The binder covers a mostly helical surface on a winged helix-turn-helix domain-containing protein from Gilvibacter. Small alanines and other nonpolar side chains lie in this patch, with polar and charged ones around them. The binder is a nanobody (VHH), and I number each chain sequentially as shown, without an antibody numbering scheme. All the complexes here are models, and every outcome is a prediction computed from them rather than a measurement.

Target sequence: MSLEIKSRIWIEKDGQTLLGHGRVQLLAAIEATGSLSAAAKSISLSYKKAWRLLDEMNTTAATPLVVTSVGGKDGGGAQLTEAGTQIVASFNHIRSECDKLLDQLSKQLPPA

Starting nanobody: EVQLVESGGGLVQAGGSLRLSCVASGIGSSLEFMAWYRQPPGNERDWVATILDGKQVYADSVKGRFTVSRDNAKNTLYLQMNSLEPEDTATYYCWDLFRSIWGQGTLVTVSS

The nanobody starts out using both its loops and its framework. In CDR1, I27 rests on target K100, and F33 on target H21 and Q25. In CDR2, T50 hydrogen-bonds to the backbone of target S42, and L52 lies against target I43. From CDR3, W95 covers target A28, A29 and A32, L97 meets target I43, F98 touches target H21 and R95, and R99 pairs with target D99. Framework residues Y37, W47 and W102 together cover target A32, T33, K41 and S42.

Each design makes a change to the best sequence so far, which I call the template, and is compared with it.

When S100R is introduced into the starting template, predicted binding to the target is improved. The serine, in CDR3, only grazes target A28, V88 and N92. Arginine packs against target E31 and V88 and forms a salt bridge with E31, while the bridge between binder R99 and target D99 disappears. The new side chain probably suits the spot because it offers both a hydrocarbon stem for the valine and a positive tip for the glutamate. S100R is carried into the template.

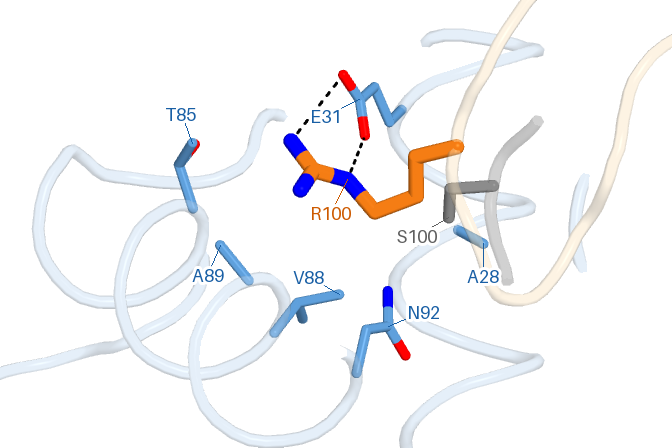
S100R, with the old side chain in gray, the new one in orange, and target residues including E31 and V88 in blue. In every panel, a dashed line is a polar contact in that particular model; some don't hold up in repeat predictions, and the text doesn't count them.

R99G, compared with the template, produces equivalent predicted binding. With its salt bridge already gone, this CDR3 arginine has no lasting contact with the target, and glycine makes none either. Removing an idle side chain seems to cost little and gain little, so the template keeps R99.

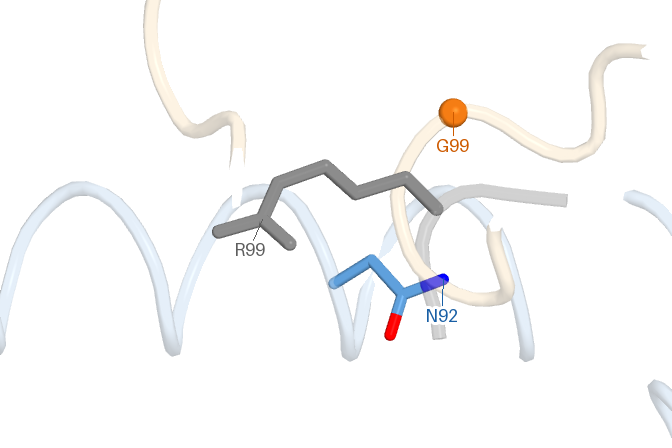
R99G, shown with target N92.

Under F98Y, modelled binding is essentially unaffected. In the template, this CDR3 phenylalanine lies against target R95 and hydrogen-bonds through its own backbone to target N92. Tyrosine preserves both interactions and adds a hydrogen bond to the backbone of target S96. That addition brings no clear benefit, perhaps because it merely replaces a bond to water, and the change is not kept.

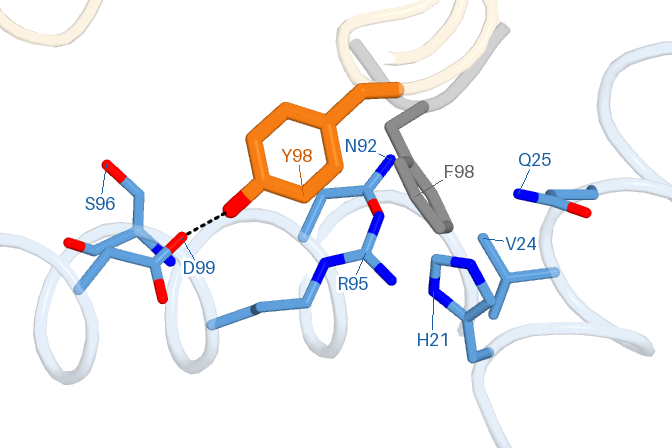
F98Y, shown with target N92, R95, S96 and nearby residues.

With F98E in place, predicted binding stays level. Glutamate retains the backbone hydrogen bond to target N92, trades the ring's packing on target R95 for a salt bridge, and hydrogen-bonds to target H21. An arginine can partner either an aromatic face or a carboxylate, and here the two appear to be worth about the same. The template still has F98.

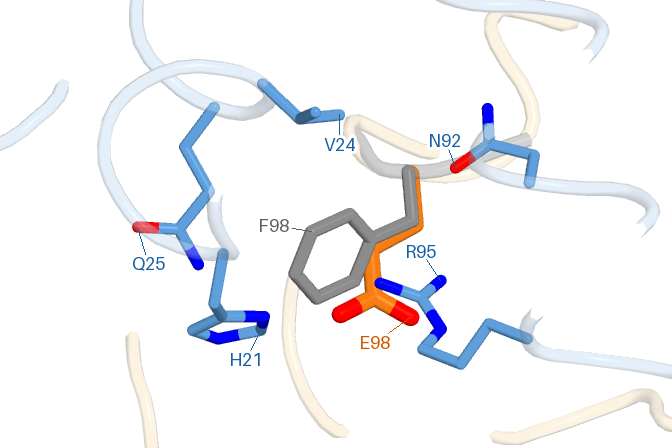
F98E, shown with target H21, N92, R95 and nearby residues.

With F33W installed, the nanobody is predicted to be a far superior binder. The CDR1 phenylalanine packs on target H21 and Q25, and tryptophan holds on to both while extending to target V24. Binder L97 also settles against target A28. I infer that the larger indole fills this part of the helix surface more completely, covering a nonpolar side chain that the smaller ring misses. The template now carries S100R+F33W.

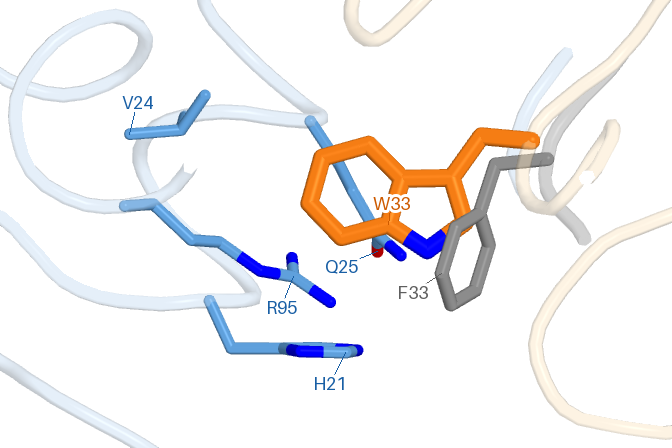
F33W, shown with target H21, V24, Q25 and R95.

When F98L is introduced, the modelled complex is weaker. In the updated template, F98 packs on both target N92 and R95. Leucine keeps the backbone hydrogen bond to N92 and the contact with R95, but no longer packs on N92. Over in CDR2, binder D53 loses its packing on target H21 and its hydrogen bond to target Q25. A branched aliphatic group may fit these polar surroundings less well than a flat ring, though the cost could also come from the disturbance at D53. Phenylalanine stays.

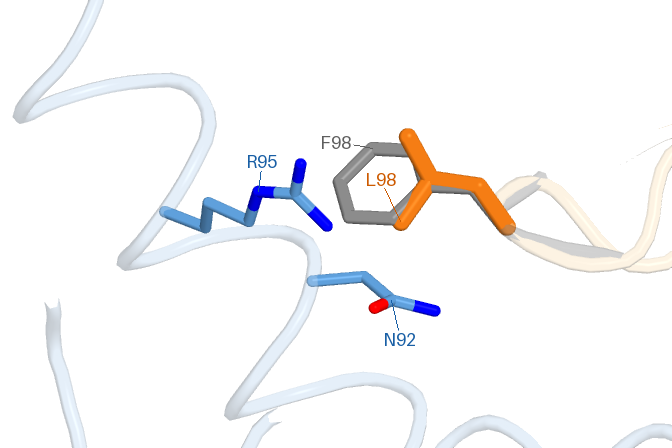
F98L, shown with target N92 and R95.

When T50K is introduced into the template, predicted binding is greatly weakened. The CDR2 threonine hydrogen-bonds to the backbone of target S42, whereas the lysine design finds no reliable placement on the target, leaving no new contacts to interpret. A long, charged side chain plausibly cannot fit where a short hydroxyl-bearing one approaches the target's main chain. T50 is retained.

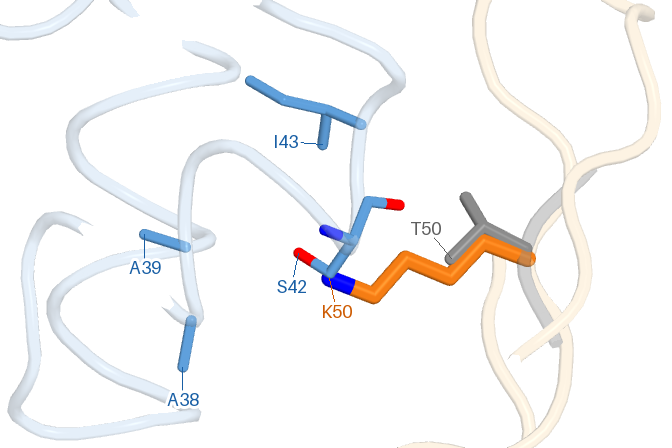
T50K, with the variant laid onto the earlier design's pose beside target A38, A39, S42 and I43.

R100N produces much looser predicted binding than the template. It removes the arginine that bridges to target E31 and leans on target V88, and the model no longer settles on a trustworthy arrangement of the complex. Asparagine is short and neutral, so it would be expected to supply neither the reach nor the charge. The template keeps its arginine.

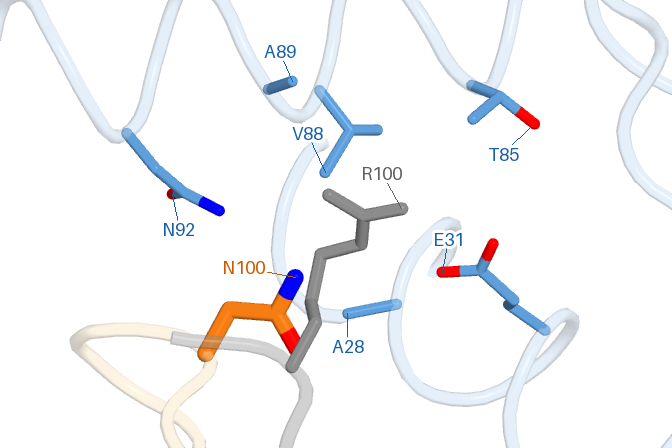
R100N, shown with target E31, V88 and nearby residues.

Under T50L, computed binding is far worse. The hydrogen bond to the backbone of target S42 goes, leucine packs on target A29 instead, and the nanobody shifts on the surface. Binder W47 leaves target K41 and S42 for T33. Binder Y37 gives up target T33 and hydrogen-bonds to the backbone of target A32, while binder W33 picks up target A28. These new contacts evidently do not compensate. Taken with the lysine result, this suggests that a small polar residue at position 50 helps hold the framework in register, and threonine remains.

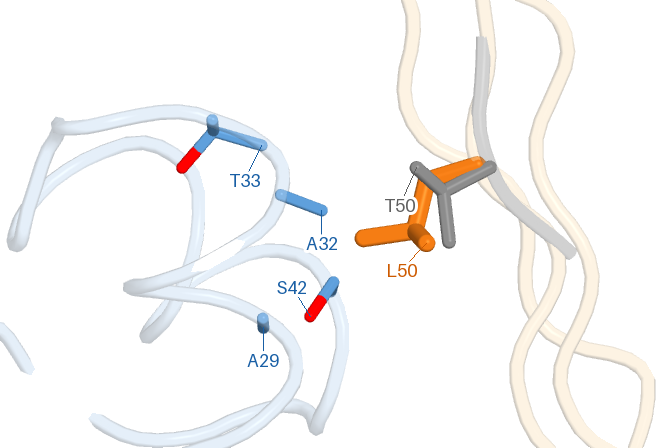
T50L, with the old binder laid onto the new pose beside target A29, A32, T33 and S42.

With R100H in place, predicted binding falls sharply. The design has no dependable docked position, so I cannot say what replaces the arginine's contacts with target E31 and V88. Histidine is shorter and mostly uncharged at neutral pH, which probably makes it a poor partner for that glutamate. The change is dropped.

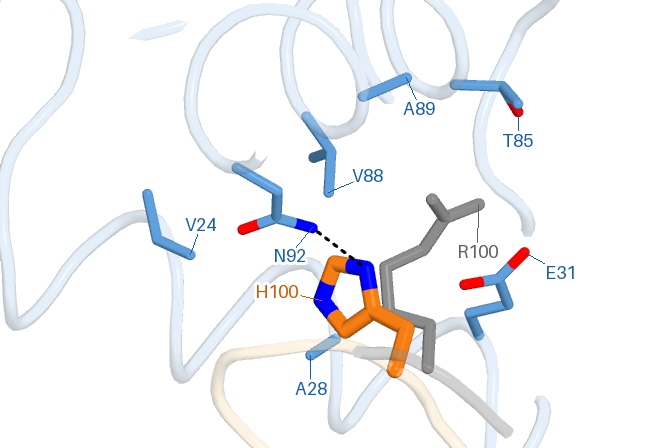
R100H, shown with target E31, V88 and nearby residues.

With L97H installed, the nanobody is expected to be a much inferior binder. This CDR3 leucine rests on target A28, while histidine contacts target A29 instead. Binder W95 also loses its packing on target E31, and binder D53 its packing on target H21. Alanine side chains offer an imidazole no hydrogen-bonding partner, so the likely problem is a polar ring sitting where a nonpolar group fits. The template holds on to L97.

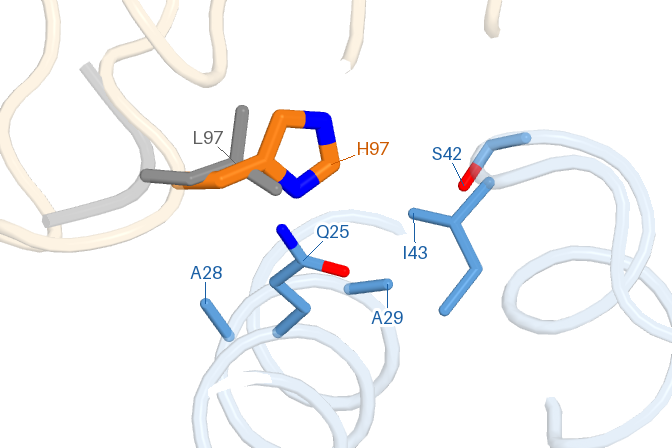
L97H, shown with target A28, A29 and nearby residues.

When R100W is introduced, the predicted complex is weaker. Tryptophan spreads across target L27, A28, E31, L80 and V88, a broader footprint than the arginine's, but it cannot form the salt bridge to E31. Binder F98 stops packing on target N92, and binder D53 on target H21. The penalty is smaller than with asparagine or histidine, which suggests that nonpolar coverage recovers part of what is lost with the charge. Arginine stays.

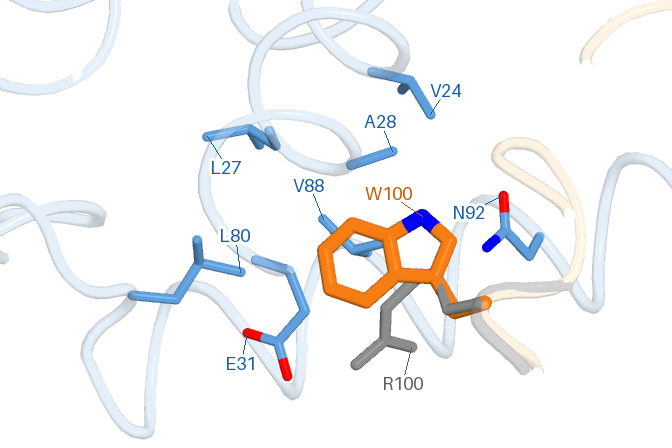
R100W, shown with target L27, A28, E31, L80, V88 and nearby residues.

When F98Q is introduced into the template, modelled binding is left essentially unchanged. Glutamine keeps the backbone hydrogen bond to target N92 but gives up the ring's packing on target N92 and R95. Binder W33 now touches R95, perhaps making up for it, and binder D53 comes away from its packing on target H21. Since glutamine tolerates some of the same losses seen with leucine, those losses alone do not explain the leucine penalty. The backbone bond is the constant across the variants here, and the template keeps F98.

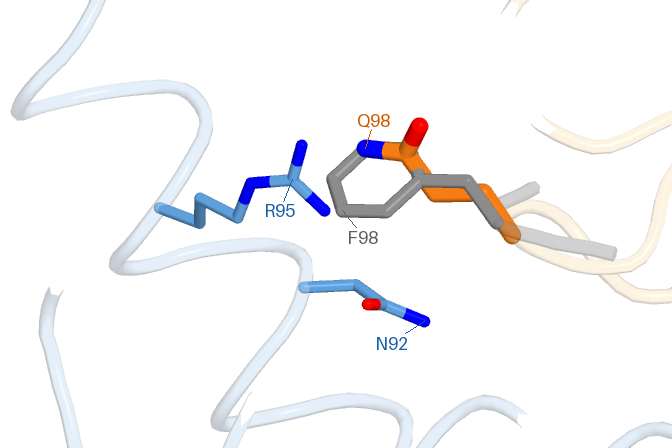
F98Q, shown with target N92 and R95.

L52R produces far looser predicted binding than the template. The CDR2 leucine nestles against target Q25 and I43, but with arginine the model cannot place the nanobody convincingly. My inference is that a long, charged group is hard to accommodate against the isoleucine, with no acidic partner among the leucine's contacts. L52 is retained.

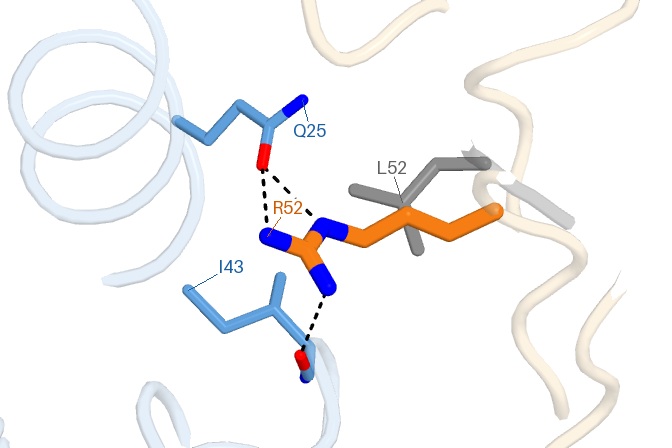
L52R, shown with target Q25 and I43.

Under W33Y, predicted binding is much worse. Tyrosine still packs on target H21 and Q25 and adds a hydrogen bond to H21, but it does not reach target V24. Binder D53 loses both its hydrogen bond and its packing with target H21, and binder L52 leaves target Q25, although binder R100 gains a contact with target A28. Phenylalanine and tyrosine both miss V24 and both fare far worse than tryptophan, which points to the size and shape of the indole. The template keeps W33.

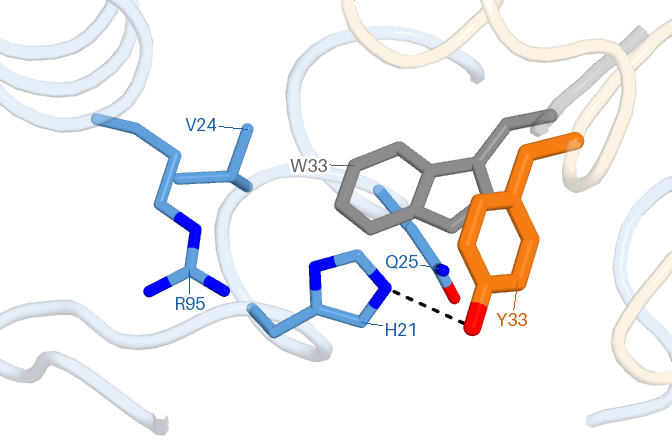
W33Y, shown with target H21, V24, Q25 and R95.

With R100Q in place, computed binding falls steeply. Glutamine packs on target A28, without the salt bridge to target E31 or the contact with target V88. Other contacts go too: binder L52 with target Q25, binder W95 with target E31, and the packing of binder D53 on target H21. A fairly long polar side chain is apparently no substitute for one that is longer and positively charged, and the change is not adopted.

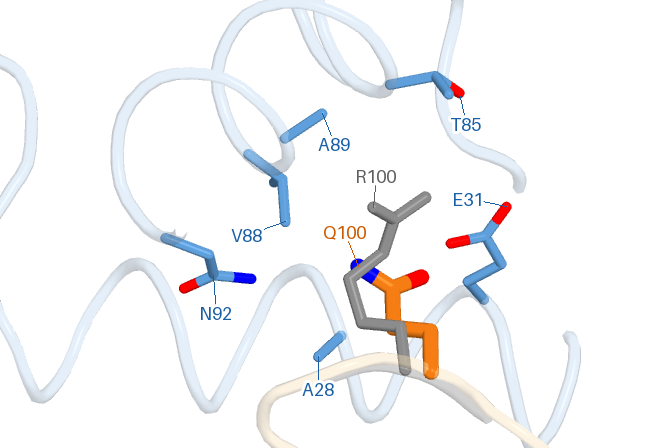
R100Q, shown with target A28, E31, V88 and nearby residues.

The best design overall is S100R+F33W, with a confidently modelled interface and predicted binding far better than that of the starting nanobody.

Final sequence: EVQLVESGGGLVQAGGSLRLSCVASGIGSSLEWMAWYRQPPGNERDWVATILDGKQVYADSVKGRFTVSRDNAKNTLYLQMNSLEPEDTATYYCWDLFRRIWGQGTLVTVSS

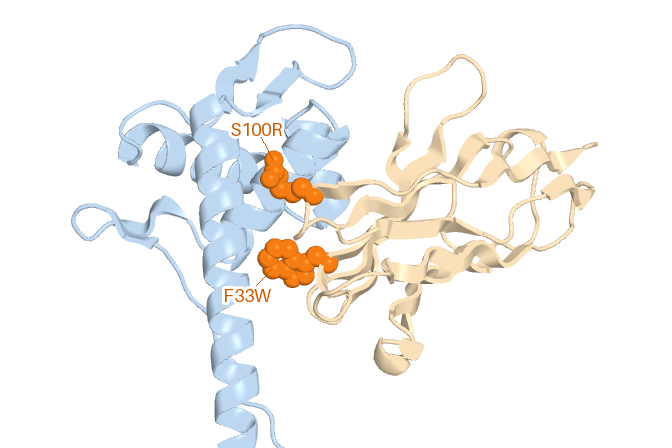
The whole final complex, with the target in pale blue, the binder in pale orange, and the side chains changed by S100R+F33W as orange spheres.

For this target, the predictions favor tryptophan at binder position 33, spanning target H21, V24 and Q25, and arginine at position 100, pairing with target E31 while resting on V88. They also favor the small hydroxyl-bearing threonine at 50 for the backbone of target S42, and nonpolar leucines at 52, against target Q25 and I43, and at 97, against target A28.

Around these, binder Y37, W47, W95 and W102 provide aromatic cover, binder D53 hydrogen-bonds to target H21 and Q25, binder E32 pairs with target R95, and binder V57 touches target S44. None of these is varied, so their individual worth is untested. There is more freedom at binder position 99, which accepts glycine, and at 98, where tyrosine, glutamate and glutamine each match phenylalanine in their respective templates.

The models argue against a smaller ring at 33, a neutral replacement at 100, a larger side chain at 50, arginine at 52, histidine at 97 and leucine at 98. An extra hydrogen bond or a wider footprint is not enough to improve predicted binding, particularly when it displaces the contacts that appear to hold the nanobody in position.